User: The target is the flagellar basal body P-ring formation protein FlgA from Roseobacteraceae, possibly just one domain of it: MAQVVVPTRTVRADAIITEMDVMIGNVSAADGFDRLRDVIGQEARVVLYAGRPIMLDQIGPPAIVDRNQIVSLFFEGRGLRIATEGRALERGGVGDNIRVMNLASRATLFGQVQQDGTIQIRQ

The starting design is a 67-residue minibinder: ERTFYFTVTEDENGRFILTLTDSPDDPTPPTTIEFDPGDFLTEEDYEERFRIFRYFLGGDVKIERVQ

The predicted pose of the binder on its target:
């Protein structure tokens, strides 16, 4: 029987999963996690309920950009390098594409969150 | 329609750096655009990059040079 990680208690959305939140359960799931260390430190993407297997799509890397956070926006391509400041309109972790607002122009743009917290604008 | 103002400087490698603001006197954070003028050889080159400008600046904008 393949045992998987389950919450010991309800974990709210956007919470960081701690050691006290999870255990190896007496249930199996095809898309579950089988090691605590792969879940601890991740962010819950949805509410996680005690005793129910945590599925792959229910957690992910912690957000490093919060809604309304001031972020650096940049674009590089076609011989141009463009830099400005913006405001994140959505919460996101590394690799997420989020909406941002250019502070100077108030334009809404889409960009990908980088490891250093900057946003790479895509056309 | 919004108007953006820019100044131009040239760095030691011949690249142009445009600094755009929404007012000549406004302390808001500027937008900087760095490019090599040699990359703009045809009208199509300008039009393609101008489309990128408008996307980044949010649609129809007027850009004026500040002396």
């Amino acid at each position: 029987m393949a045992q998987v990680v389950v919450p010991t208690r309800t974990v709210r959305a956007d919470a960081i999963i701690t050691e006290m939140d999870v255990m190896i359960g007496n249930v199996s799931a095809a898309d579950g996690f089988d090691r605590l260390r792969d879940v601890i430190g991740q962010e819950a993407r949805v509410v996680l309920y005690a005793g129910r297997p945590i599925m792959l799509d229910q957690i992910g890397p912690p957000a490093i950009v919060d809604r309304n956070q001031i972020v650096s926006l940049f674009f590089e391509g076609r011989g141009l390098r463009i830099a400005t400041e913006g405001r994140a309109l959505e919460r996101g972790g590394v690799g997420d594409n989020i909406r941002v607002m250019n502070l100077a122009s108030r334009a809404t743009l889409f960009g990908q969150v980088q490891q250093d917290g900057t946003i790479q604008i895509r056309q | 329609e919004r108007t953006f103002y820019f100044t131009v400087t040239e760095d030691e490698n011949g690249r142009f750096i445009l600094t755009l603001t929404d007012s000549p006197d406004d302390p808001t954070p500027p937008t900087t655009i760095e490019f090599d003028p040699g990359d703009f050889l045809t009208e199509e080159d300008y039009e393609e990059r101008f489309r990128i400008f408008r996307y980044f600046l949010g649609g129809d904008v007027k850009i004026e040079r500040v002396q």

Where do they meet?

Advisor: The binder's third strand pairs with the target strand around R81 and A83. Its helix covers the target's F75, L80 and I82 and reaches toward Q123, while its first strand touches the target's A104 and S105. Nothing here has been made or tested, so all structures and binding effects are predictions.

User: The first candidate changes the binder by T32I/F35A/F56W. What happens?

Advisor: T32 makes a backbone hydrogen bond with the target's A83, and F35 rests on its L80. F56 sits among the target's F75, I82, T84, L109 and I121. Predicted binding is reduced, and no reliable complex emerges. Alanine may leave L80 uncovered, or tryptophan may be too bulky, but the effects cannot be separated.

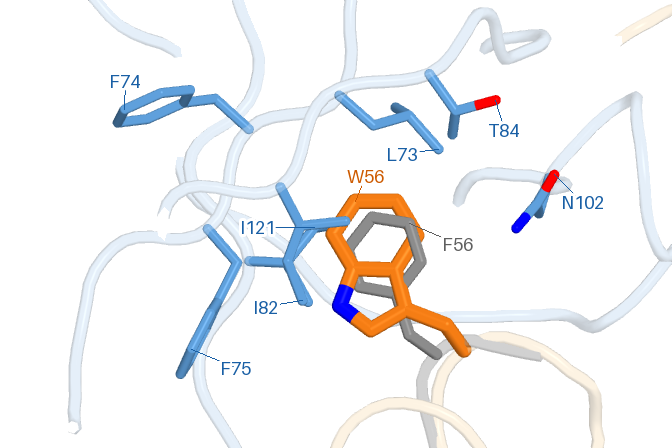
F56W near the target's F75, I82 and I121, with the old side chain gray, the new one orange and target residues blue. Throughout, dashed lines are the polar contacts of just the one model drawn; some don't hold up in repeat predictions, and the text doesn't count them.

User: What about Y55F alone?

Advisor: Y55, on the helix, touches the target's L109 and Q123. Predicted binding is unchanged. Phenylalanine lies against R122 and Q123, so the hydroxyl seems dispensable. The starting design remains the current lead.

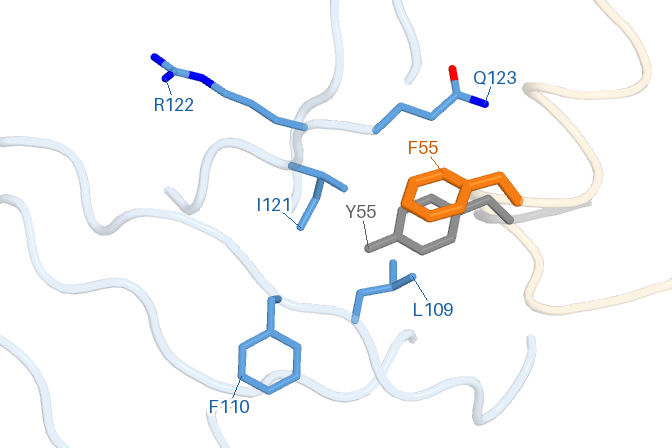
Y55F beside the target's L109, R122 and Q123.

User: And T32I/D36P?

Advisor: T32 pairs with the target's A83, and the loop residue D36 grazes its G79. The predicted effect is neutral, so neither change is kept. Isoleucine preserves the backbone bond, and proline settles against G79, while the binder's F40 and I52 lose touch with L80.

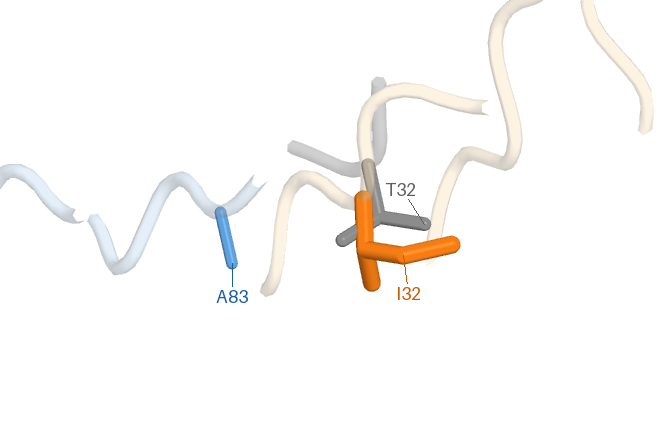
T32I next to the target's A83.

User: What does Y46K do?

Advisor: Y46 is on the helix, with no lasting target contact. Predicted binding stays level, and the change is dropped. Lysine also stays clear of the target. Elsewhere the binder's D45 gains a salt bridge to the target's R78 while E34 loses its bridge to R81, perhaps an even trade.

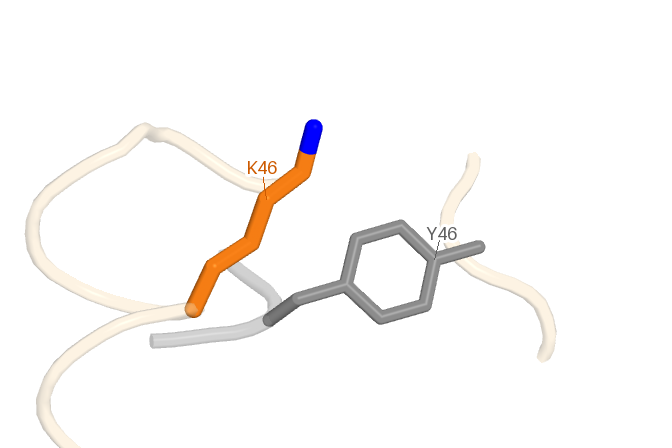
Y46K, with no target residue close enough to draw.

User: How does T31V/F56W fare?

Advisor: T31, on the third strand, touches and hydrogen-bonds to the target's T84, and F56 occupies the hydrophobic patch beside it. This candidate is expected to be a weaker binder, with no dependable placement on the target. Both weakened candidates so far contain F56W, which suggests crowding by the larger ring, though that change is never isolated.

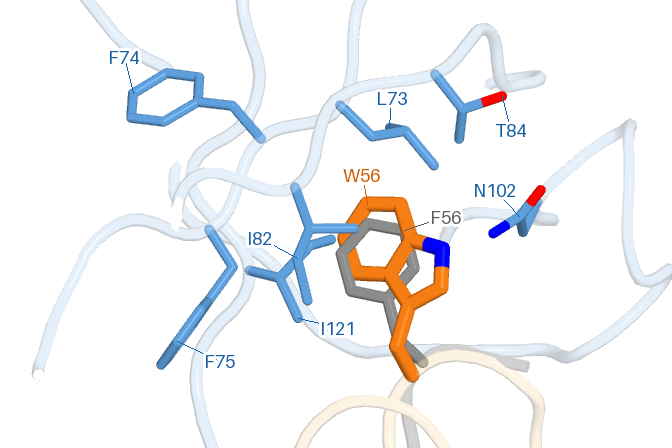
F56W among the target's F75, I82, T84 and I121.

User: What about I52T/Y55F?

Advisor: I52, on the helix, contacts the target's F75, R78 and L80, while Y55 meets L109 and Q123. The predicted effect is negative, and the docking is too uncertain to describe. Since Y55F alone is neutral, I52T is the likelier cause: a smaller, polar side chain would cover that oily surface poorly.

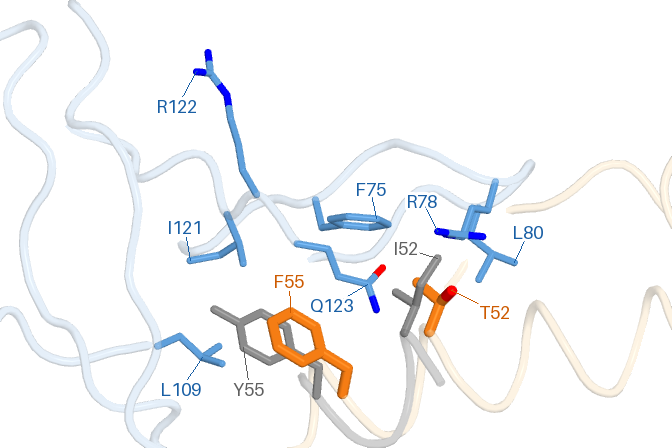
I52T and Y55F with the target's F75, R78, L80 and Q123.

User: And I63L?

Advisor: I63 lies in the fourth strand and has no regular contact with the target. Predicted binding is improved, making this the current lead. Leucine makes no steady contact either, and the binder's F56 loses the target's L109, so the contacts do not explain the gain.

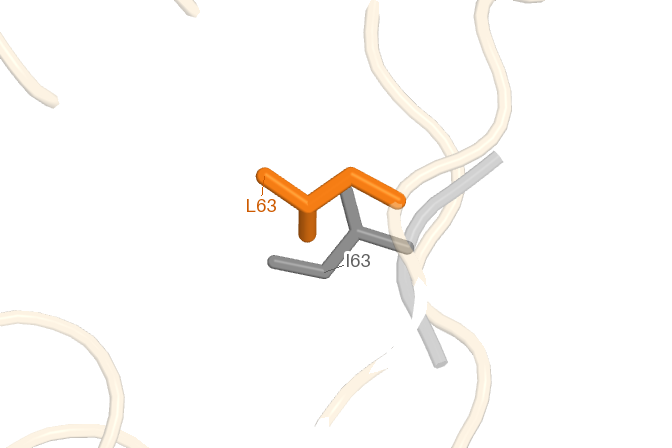
I63L, with no target residue within drawing range.

User: What happens with T31V/Y55F on that design?

Advisor: T31 hydrogen-bonds to the target's T84, and Y55 sits by the end of the target chain. The candidate is expected to be a stronger binder and becomes the current lead. Valine still touches T84, which now forms a hydrogen bond with the backbone of the binder's P30. F55 lies along the target's I121, R122 and Q123, and F56 gains F74. Valine suits strands and may help, but Y55F was neutral only on an earlier design, so the credit cannot be assigned.

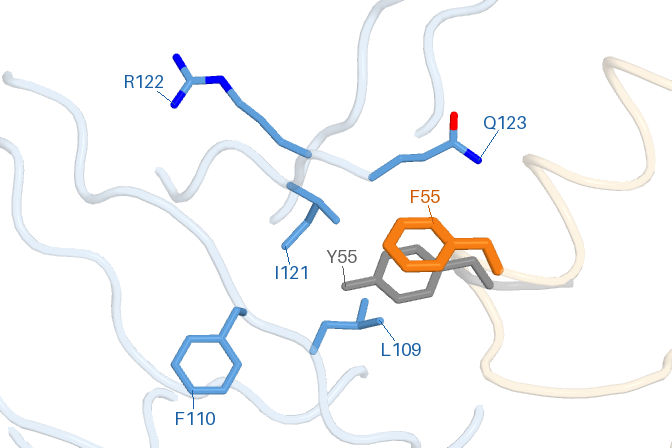
Y55F alongside the target's I121, R122 and Q123.

User: What about E34L/R49E/F53L?

Advisor: E34 pairs through its backbone with the target's R81. On the helix, R49 hydrogen-bonds to the target's R78 backbone and touches L80, while F53 just brushes I82. Predicted binding is greatly reduced. L34 keeps the pairing and leans on R81, L53 stays marginal, and E49 touches L80 without the hydrogen bond. Glutamate may be unwelcome beside leucine and a backbone carbonyl, but losing an acid near R81 or a ring on the helix could also matter.

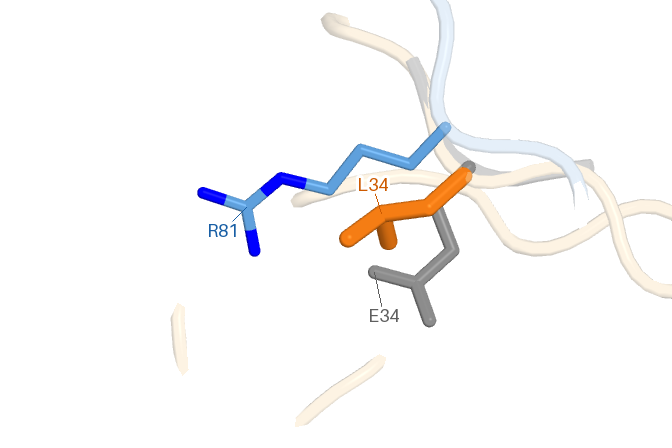
E34L beside the target's R81.

User: And T32V?

Advisor: T32 contributes its backbone bond with the target's A83. Predicted binding is about the same, and the current lead stands. Valine keeps that bond, which suggests the main chain matters more here than the hydroxyl.

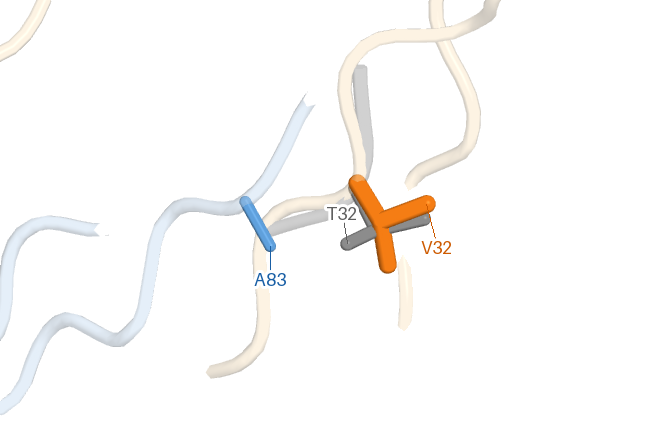
T32V opposite the target's A83.

User: What does F35H/F40T do?

Advisor: F35 rests against the target's L80, and F40, in the following loop, only skims it. The predicted effect is strongly negative, with no trustworthy binding arrangement. Both changes replace phenylalanine with something more polar, possibly weakening the cover over L80 or the binder's own core.

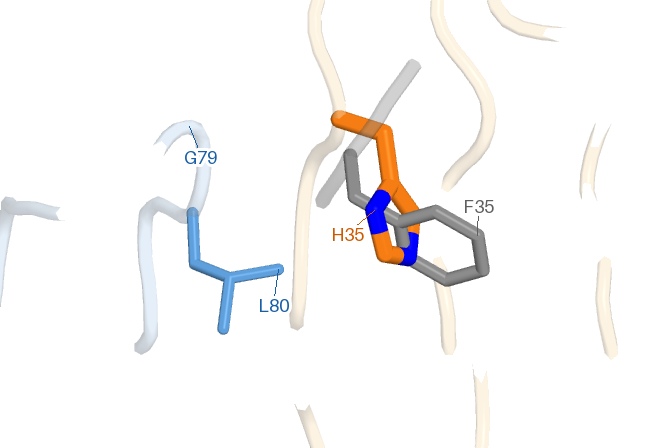
F35H near the target's G79 and L80.

User: How about L41A/R49L?

Advisor: L41 is a loop residue without steady target contact, and R49 meets the target's R78 backbone and L80. Predicted binding is unchanged, so the pair is not kept. L49 gives up the hydrogen bond but stays on L80, and the binder's F53 regains I82. That bond therefore seems replaceable, and its loss alone is unlikely to explain the result with R49E.

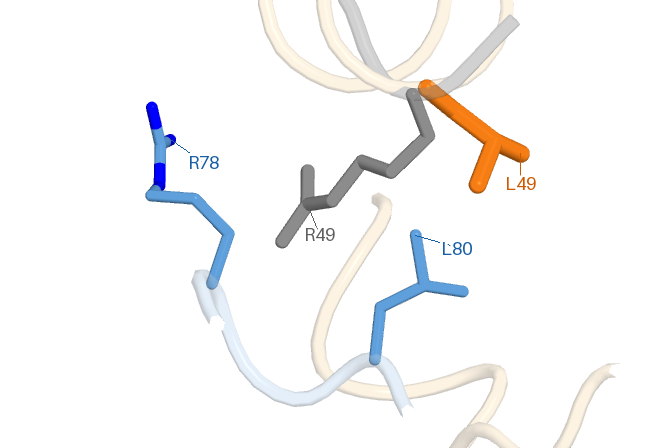
R49L by the target's R78 and L80.

User: And P29N/T32I/G38S?

Advisor: P29, just before the third strand, touches the target's E85. T32 pairs with A83, and the loop residue G38 has no stable contact. The predicted effect is positive, and all three changes enter the current lead. N29 lies against the target's L103 and A104, I32 keeps the pairing, and S38 stays off the target. Removing proline may let the loop settle on this neighboring patch, although none of the changes is tried alone.

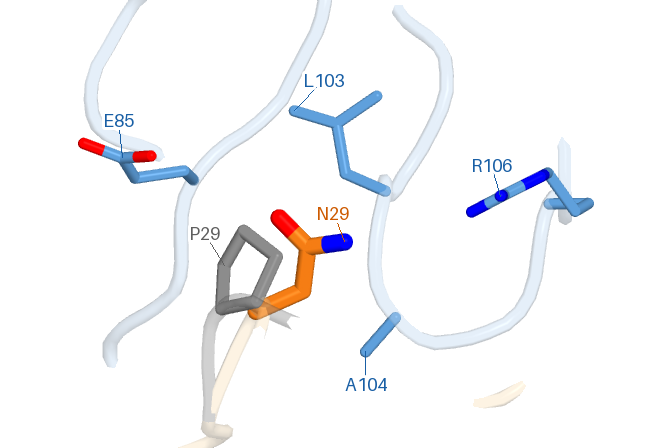
P29N with the target's E85, L103 and A104.

User: What about D22A/R49L?

Advisor: D22, in a loop, lightly touches the target's A104. R49 contacts the target's R78 and L80 and bonds to the R78 backbone. This is expected to be a stronger binder, and it takes over as the current lead. A22 remains peripheral, while L49 keeps only L80. Removing charges beside nonpolar surface may help, but R49L was neutral with L41A, so the gain could come from either change or their context.

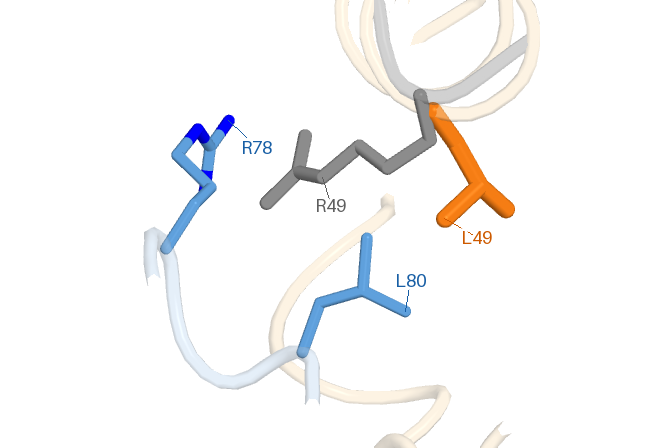
R49L next to the target's R78 and L80.

User: How does N29V/V31A/F40E fare?

Advisor: N29 meets the target's L103 and A104, V31 touches T84, and F40 grazes R78 and L80. Predicted binding is sharply reduced, and the complex cannot be modelled with confidence. Alanine may weaken the strand, valine may disturb the loop, or glutamate may disrupt hydrophobic packing. Both candidates that replace F40 fare very poorly, though each carries other changes.

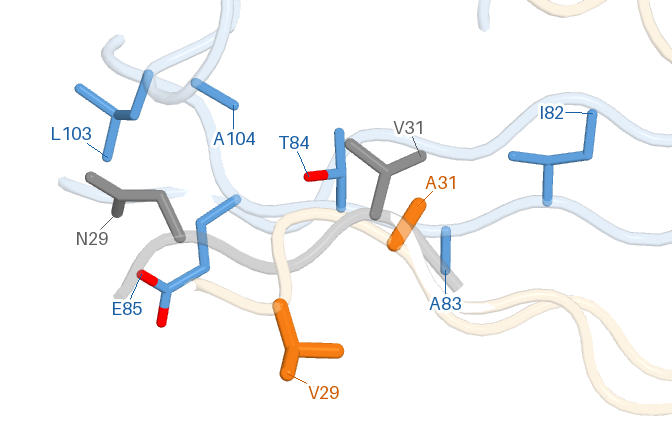
V31A and N29V near the target's T84, L103 and A104.

User: And F55N?

Advisor: F55 lies along the target's I121, R122 and Q123. The predicted effect is neutral, so phenylalanine stays. Asparagine touches Q123 and hydrogen-bonds to the R122 backbone, which may make up for the lost ring.

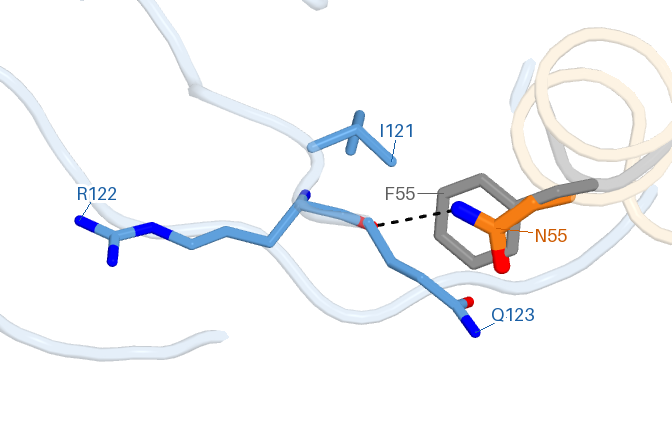
F55N beside the target's I121, R122 and Q123.

User: Which design comes out best overall?

Advisor: The one carrying D22A/P29N/T31V/T32I/G38S/R49L/Y55F/I63L. It is expected to be a far stronger binder than the start, and its interface is predicted with confidence.

Its sequence is: ERTFYFTVTEDENGRFILTLTASPDDPTNPVIIEFDPSDFLTEEDYEELFRIFRFFLGGDVKLERVQ

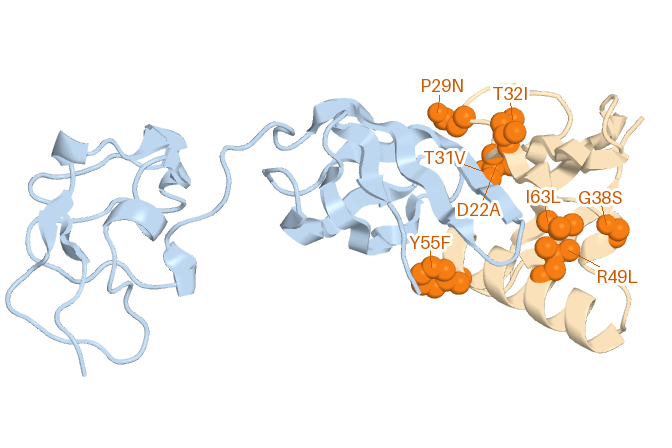
The final complex, with the target pale blue, the binder pale orange and side chains that differ from the start as orange spheres.

User: What does this target want from a binder?

Advisor: The predictions favor a paired strand beside a hydrophobic helix face. Binder positions 32 and 34 supply backbone bonds to the target's A83 and R81, and threonine, valine or isoleucine all fit at 32. The binder's V31, I33 and F35 cover the target's T84, I82 and L80. On the helix, L49, I52 and F53 gather around the target's L80, while F56 fills the patch formed by L73, F74, F75, I82 and I121.

Polar groups suit the rim. The binder's E48 forms a salt bridge with the target's R78, R2 bonds to the S105 backbone, and N29 rests by L103 and A104. Position 55 accepts an aromatic ring or asparagine.

The predictions disfavor candidates with tryptophan at 56, small or polar residues at 35, 40 or 52, glutamate at 49, or alanine at 31. Each of those warnings comes from combined changes, so none is established for a single residue.